# Side-chain changes at a nanobody interface with a YciI family protein

The target is a YciI family protein from Rhodospirillales, possibly a single domain of it: MLYALLIYQAEEVTEAYGESEQDAVMAAHGQMQEKAKAKQQFVAATKLMPTSSATTLRGARDGVGVIDGPFAETKEHFGGFYLLDCANLDEAMDYARQLPHAVTGAIEIRPVAYNEVVMPDPETGIGAEQFETLT

The starting binder is a nanobody (VHH) of 121 residues: QVQLVETGGGSVQAGDSLTLSCAASERNLVVLATGWYRQVPGKEREPVAALITPNGSTNYADSVEGRFTISRDNAKNTMYLRMSSLKPEDTAVYYCAANAIDPDYGLTEYWGQGTQVTVSS

This is the structural model for those sequences.
Amino acid sequence: MLYALLIYQAEEVTEAYGESEQDAVMAAHGQMQEKAKAKQQFVAATKLMPTSSATTLRGARDGVGVIDGPFAETKEHFGGFYLLDCANLDEAMDYARQLPHAVTGAIEIRPVAYNEVVMPDPETGIGAEQFETLT
Amino acid sequence: QVQLVETGGGSVQAGDSLTLSCAASERNLVVLATGWYRQVPGKEREPVAALITPNGSTNYADSVEGRFTISRDNAKNTMYLRMSSLKPEDTAVYYCAANAIDPDYGLTEYWGQGTQVTVSS
């Protein structure tokens, strides 16, 4: 079953890392990804740019449609996600526990209701094998 | 292989202060979070104080807020719990813990062996 691991962290925590700490954090993510790949459970990873680059489109009662910044004004902002094909929630939780954000932020785990991704095929330029048809 | 070592426990009277120390014995780890826990015999271990190492954010149990202070000396790689205005109900074994990135094992949780704090009325 496909699970999303939704990663949240305060940006001041991310900004406080020095170079060696950032390298260790990236290595910890890499180790989890390699474990998931070895079991053919790794589907996707996405890291978002900081909230300073965010734009929010919202149909507010007062008619304001475009707002600079993230939708939610929280201490811990959404920073990215994993998609993992796990047997159950417990397995998805075990992957999430390996990520530094489990300690310094939060990881929200949700089963995926629908997934469709279009990726260029290196040989044909079309990612047809990565399309999922959901009913 | 990595061991956390607590020091500074002992017996004191109500109203006194103690400072506990926790040091890593053998490795430079990338420490993400550190904390103190305590356990009274026959009860579950409970959190006391936590510190998120990169930005220094702290969190305290309600029962100790305003009386206890967690801190870290980065140069010595040592964590402290300063306990003031101690009460008999603070009597427990105090454990330090850390979540750190180990270059061989990834994100790992480390625990000390505990140090006894006894507060007499």

The site is mostly helical and lies on two stretches of the target. One runs from E12 to Q31 and presents V13, Y17, A24, V25 and A28. The other runs from R97 to T104 and includes P100 and V103. All three binding loops of the nanobody, CDR1, CDR2 and CDR3, contact this largely nonpolar surface. Residues are numbered sequentially along each chain, not by an antibody scheme.

All structures and outcomes here are computed, and only experiments could confirm them. Each step changes the running best, initially the starting binder, and is compared with it.

## Nonpolar contacts of the three loops

Step 1 makes the change I101M in CDR3, where the isoleucine rests against target A24, V25 and A28. The modelled interface deteriorates, and the change is dropped. No reliable pose emerges for the variant. Methionine is also hydrophobic, so the likely issue is shape: a compact, branched side chain may fit this helix face better than a long, flexible one.

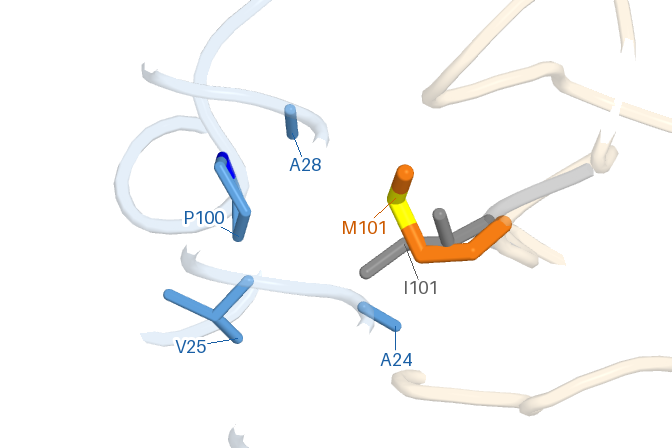
I101M near target A24, V25, A28 and P100, with the old side chain gray, the new one orange and target residues blue, as in all close-ups. In every panel, a dashed line is a polar contact in that particular model; a bond that most other predictions lack is treated as absent in the text.

Step 2 combines L32Y in CDR1 with P54G and N55P in CDR2. Binder L32 touches target P100 and T104, P54 touches target V13 and Y17, and N55 also meets V13. The calculation strongly disfavors the set and cannot place the binder with confidence. A bulkier residue at 32 or an altered CDR2 backbone could be responsible, but the effects cannot be separated.

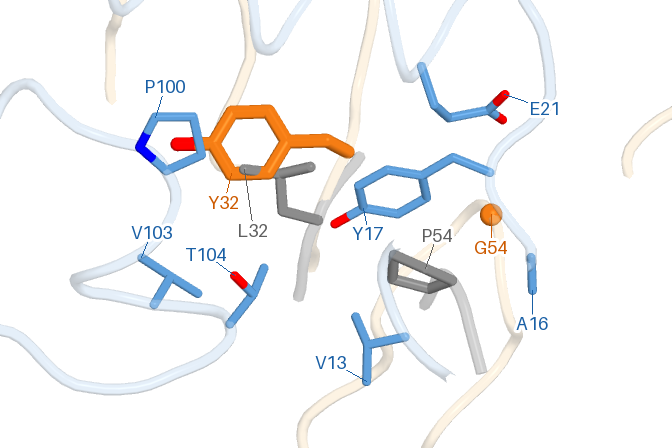
L32Y and P54G with target V13, Y17, P100, T104 and their neighbors.

In step 3, L107R replaces a CDR3 leucine that lies against target Q98 and V103. The variant is inferior by the score, and its position on the target is uncertain. Arginine probably fares poorly because it brings a positive charge to a mostly nonpolar contact, close to the target's own R97.

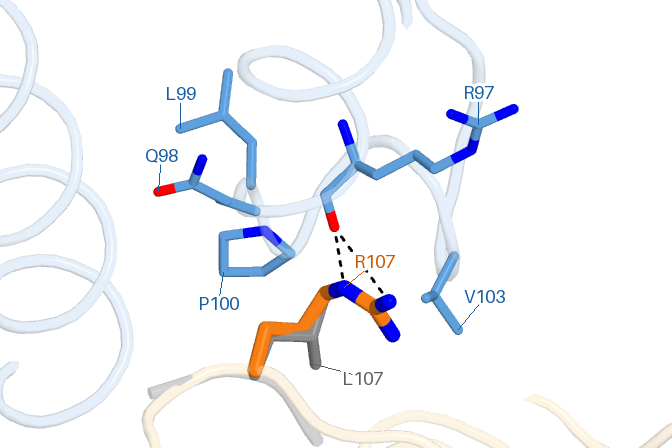
L107R beside target R97, Q98, L99, P100 and V103.

## CDR2 and the surface around target V13 and T104

Step 4 introduces N55T at a CDR2 position that contacts target V13. The modelled interface is essentially unchanged, so the running best keeps asparagine. Threonine retains the V13 contact and also reaches target E12. Either small polar residue appears adequate here, and the added contact brings no evident benefit.

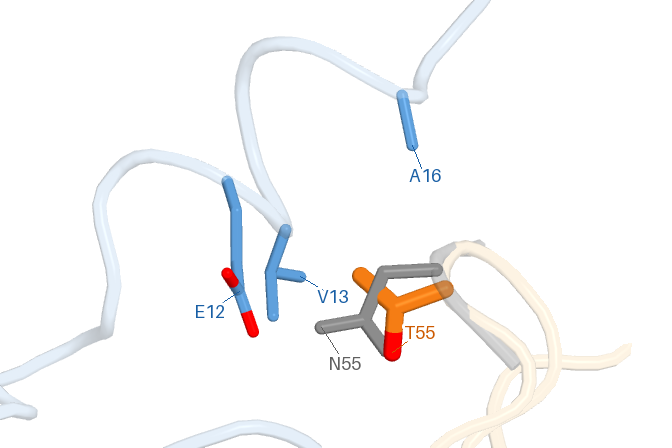
N55T next to target E12, V13 and A16.

Step 5 turns to binder I52, which sits against target T104, with the change I52Q. By the score, the result is far inferior. The model offers no dependable pose for it. A plausible reading is that this spot needs a compact hydrocarbon group, which the longer, polar glutamine cannot supply.

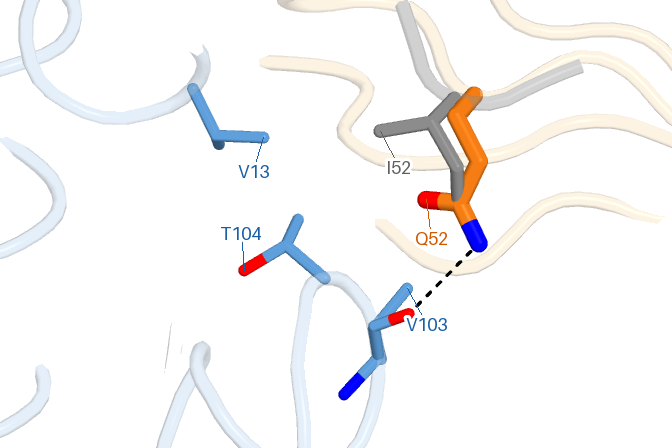
I52Q among target V13, V103 and T104.

Step 6 joins N55I in CDR2 to N99H and L107Y in CDR3. Beforehand, binder N55 meets target V13, binder N99 meets target V103, and L107 touches both Q98 and V103 of the target. This combination is disfavored by the calculation and has no settled placement. Two rings near target V103 may crowd that surface, although no single change can be blamed.

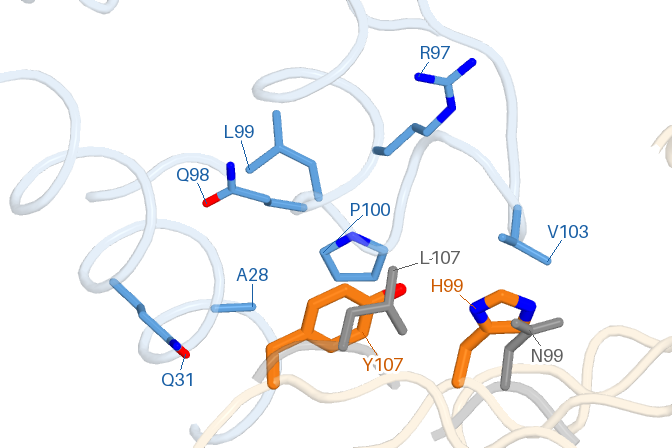
L107Y and N99H with target Q31 and the stretch from R97 to V103.

## CDR3 between the two target stretches

Step 7 applies P54L, I101M and L107Q. The original residues cover three target patches: V13 and Y17 for P54, the A24 to A28 helix face for I101, and Q98 and V103 for L107. The modelled interface deteriorates sharply, leaving no trustworthy pose. I101M is already unfavorable alone, and the larger loss here suggests that the bulkier residue at 54, the polar one at 107, or both add to the cost.

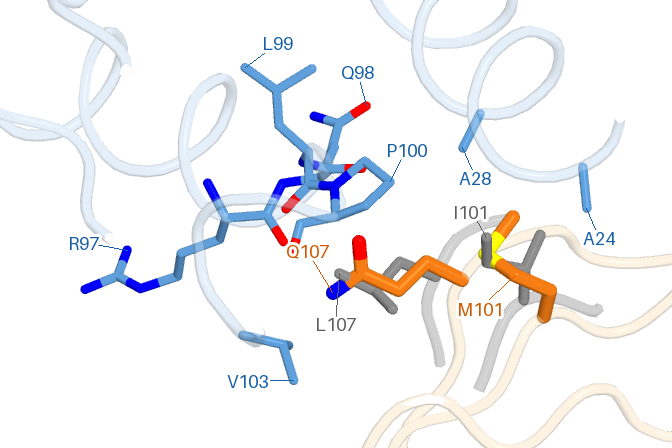
I101M and L107Q, overlaid on the earlier design's pose, near target A24, A28, Q98 and V103.

Step 8 stays within CDR3, with P103T, Y105E and L107Q. Binder P103 and Y105 only graze target Q31, while L107 lies on target Q98 and V103. The variant proves far inferior by the score and cannot be placed reliably. Of the three changes, only L107Q alters a substantial contact, but removing a proline and adding a charge might also disturb the loop.

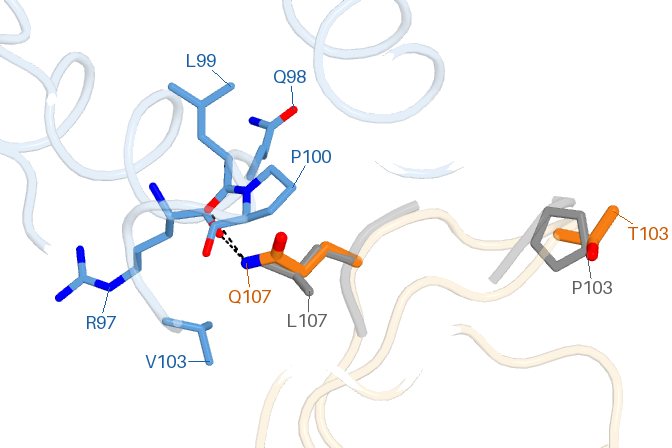
L107Q and P103T with target R97, Q98, L99, P100 and V103.

Step 9 brings together L32Q, N99R and I101L. Binder L32 contacts target P100 and T104, binder N99 contacts target V103, and I101 contacts target A24, V25 and A28. The calculation weighs heavily against this set, and the binding geometry is unresolved. Polar and charged groups around target P100 and V103 may contribute, as may the different branching at 101.

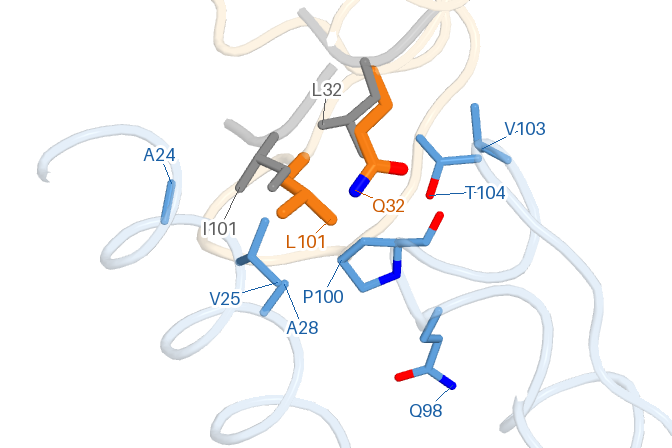
I101L and L32Q, overlaid on the earlier design's pose, near target A24, V25, A28, P100 and T104.

Step 10 changes binder N99 alone, through N99M, at its contact with target V103. The score hardly moves, and the change is not retained. Methionine touches the same valine, while binder N55 gains a hydrogen bond to target E12. Position 99 appears to accept either a small amide or a flexible nonpolar chain, with no clear preference.

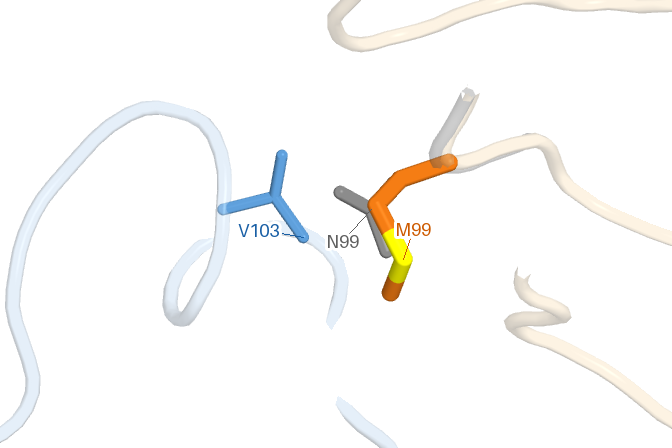
N99M beside target V103.

## The center and margins of the contact surface

Step 11 places an aromatic ring in CDR2 with I52Y, replacing the isoleucine that contacts target T104. The variant is disfavored by the calculation and yields no convincing pose. Tyrosine costs less than glutamine does, perhaps because it keeps more nonpolar surface. Both results fit a space better suited to a compact aliphatic residue.

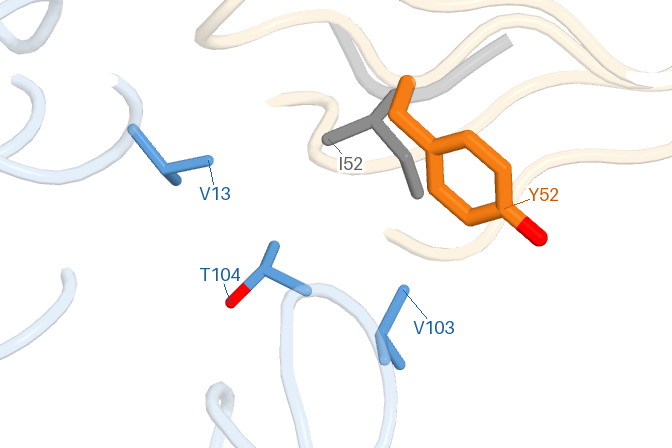
I52Y among target V13, V103 and T104.

Step 12 makes the change L29S in CDR1, where the leucine has no persistent contact with the target. The modelled interface improves, and this variant becomes the running best. Serine makes no steady contact either, but CDR2 sits differently: binder I52 now touches target V13, and P54 exchanges V13 for target A16. The contacts do not explain the gain directly, and an effect on loop conformation is only a possibility.

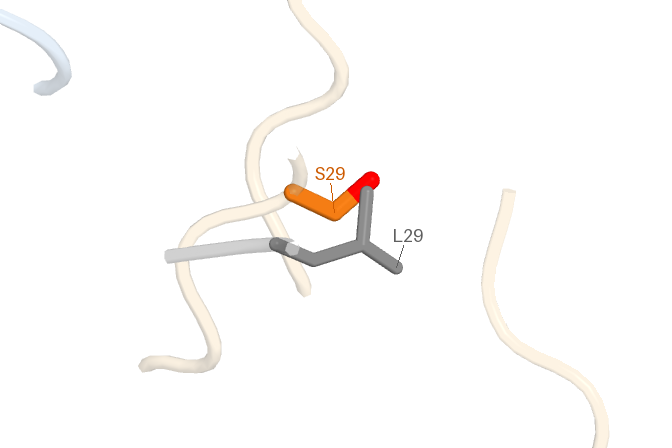
L29S, with no target residue close enough to be drawn.

In step 13, Y105G removes a CDR3 ring that only brushes target Q31. The result is about level by the score, so the running best stays as it is. Glycine lies lightly against target A27, A28 and Q31. The backbone hydrogen bond from binder G106 to target Q31, seen in the starting complex but not steady after step 12, returns, while binder P54 loses target A16. The tyrosine ring seems dispensable.

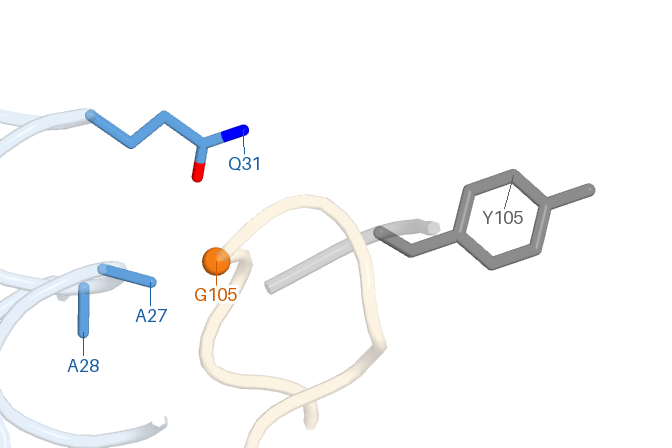
Y105G near target A27, A28 and Q31, with the old binder overlaid on the new pose.

Step 14 combines L32S, N55D and I101F. In the running best, L32 touches target P100 and T104, N55 touches target V13, and I101 spans target A24, V25, A28 and P100. The modelled interface deteriorates greatly, and no pose can be trusted. Serine offers less packing surface, aspartate puts a negative charge near target E12, and phenylalanine may be too large, so any of the three could contribute.

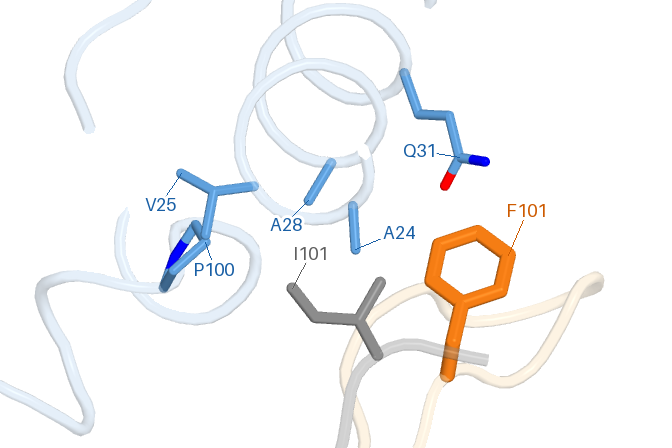
I101F, overlaid on the earlier design's pose, with target A24, V25, A28, Q31 and P100.

## Loop contacts around target Y17, P100 and V103

Step 15 applies P54A, Y105G and L107I. Binder P54 rests on target A16 and Y17, Y105 grazes target Q31, and L107 contacts target Q98 and V103. The calculation favors the set, and all three changes enter the running best.

Binder A54 keeps the Y17 contact, and G105 lightly touches target A27, A28 and Q31. I107 reaches target A28, Q98, L99 and P100, bridging the two stretches. Binder L32 picks up target V103, and the G106 hydrogen bond to target Q31 forms again. Because Y105G is neutral alone, the gain probably involves P54A, L107I or an interplay among the changes. The wider reach of I107 is suggestive, but its effect is not isolated.

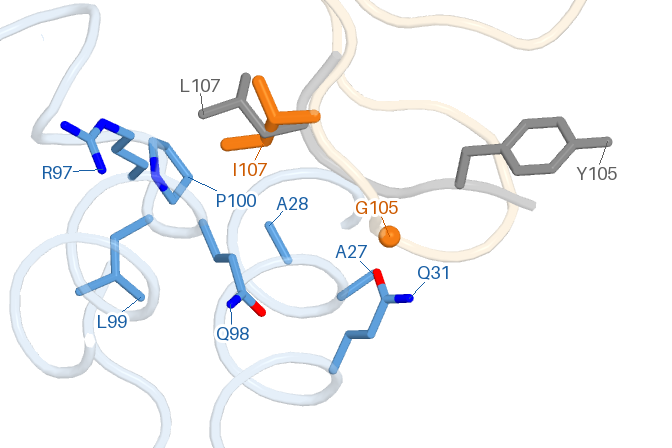
L107I and Y105G with target A27, A28, Q31 and R97 to P100.

Step 16 introduces I52F, A54L and G105S. Binder I52 contacts target V13 and T104, A54 contacts target Y17, and G105 skims target A27, A28 and Q31. The variant is far inferior by the score, with no credible placement, and is discarded. Every change adds bulk, so crowding is a reasonable inference. It agrees with the result for I52Y, though the individual costs are unknown.

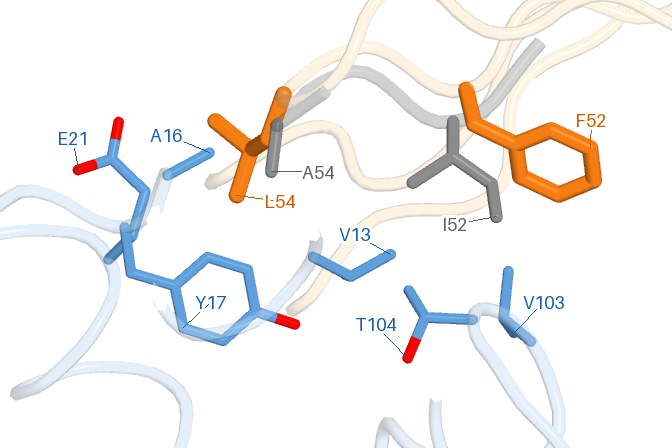
A54L and I52F near target V13, A16, Y17, E21, V103 and T104.

Step 17 makes the change A33K in CDR1, where the alanine has only marginal contact with target V103. The modelled interface improves, and the lysine is carried forward. K33 now packs against that valine, while binder A54 gains target A16 and binder L32 loses target T104. No salt bridge appears, so the benefit may come from the hydrocarbon part of lysine covering surface that alanine hardly reaches.

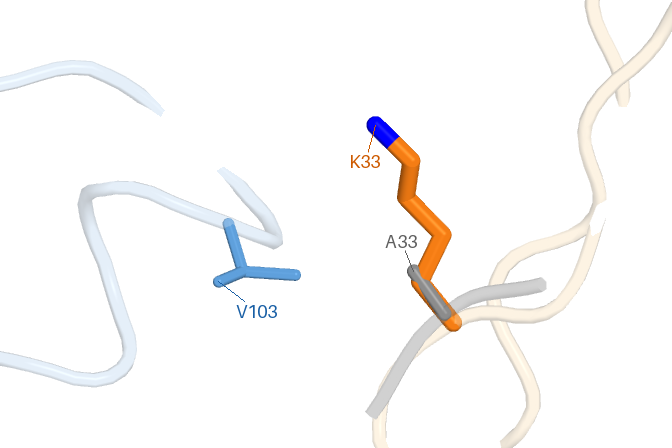
A33K beside target V103.

## The assembled interface

The best design overall carries L29S, A33K, P54A, Y105G and L107I: QVQLVETGGGSVQAGDSLTLSCAASERNSVVLKTGWYRQVPGKEREPVAALITANGSTNYADSVEGRFTISRDNAKNTMYLRMSSLKPEDTAVYYCAANAIDPDGGITEYWGQGTQVTVSS

It is far superior to the starting binder by the score, although its predicted interface is only moderately confident.

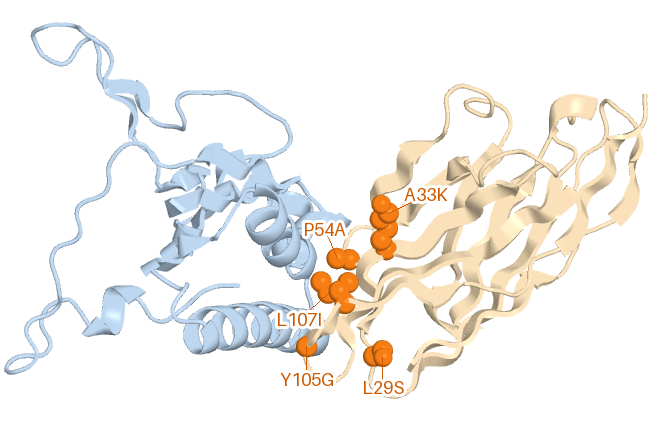
The whole final complex, with the target pale blue, the binder pale orange and the side chains that differ from the start as orange spheres.

The predictions favor compact, branched, nonpolar side chains at the center of the interface. Binder I101 covers target A24, V25, A28 and P100, I52 spans target V13 and T104, and I107 finishes against target L99 and P100. In CDR1, V30 meets target E21 and A24, and L32 meets target P100 and V103. V30 is never varied, and L32 only alongside other changes, so their requirements are less certain.

Around this core, the calculation favors lysine at binder position 33, reaching target V103, and serine at 29, away from the target. The best design has small residues at 54, against target A16 and Y17, and at 105, next to the G106 backbone that bonds to target Q31. Position 55 tolerates asparagine or threonine, and position 99 asparagine or methionine.

The clearest changes to avoid, according to the predictions, are glutamine or tyrosine at binder position 52, methionine at 101 and arginine at 107. Leucine at 54, glutamine at 107 and replacements of L32 appear only in disfavored combinations and warrant caution. Overall, the modelled site prefers close nonpolar fit to extra bulk or polarity at its center.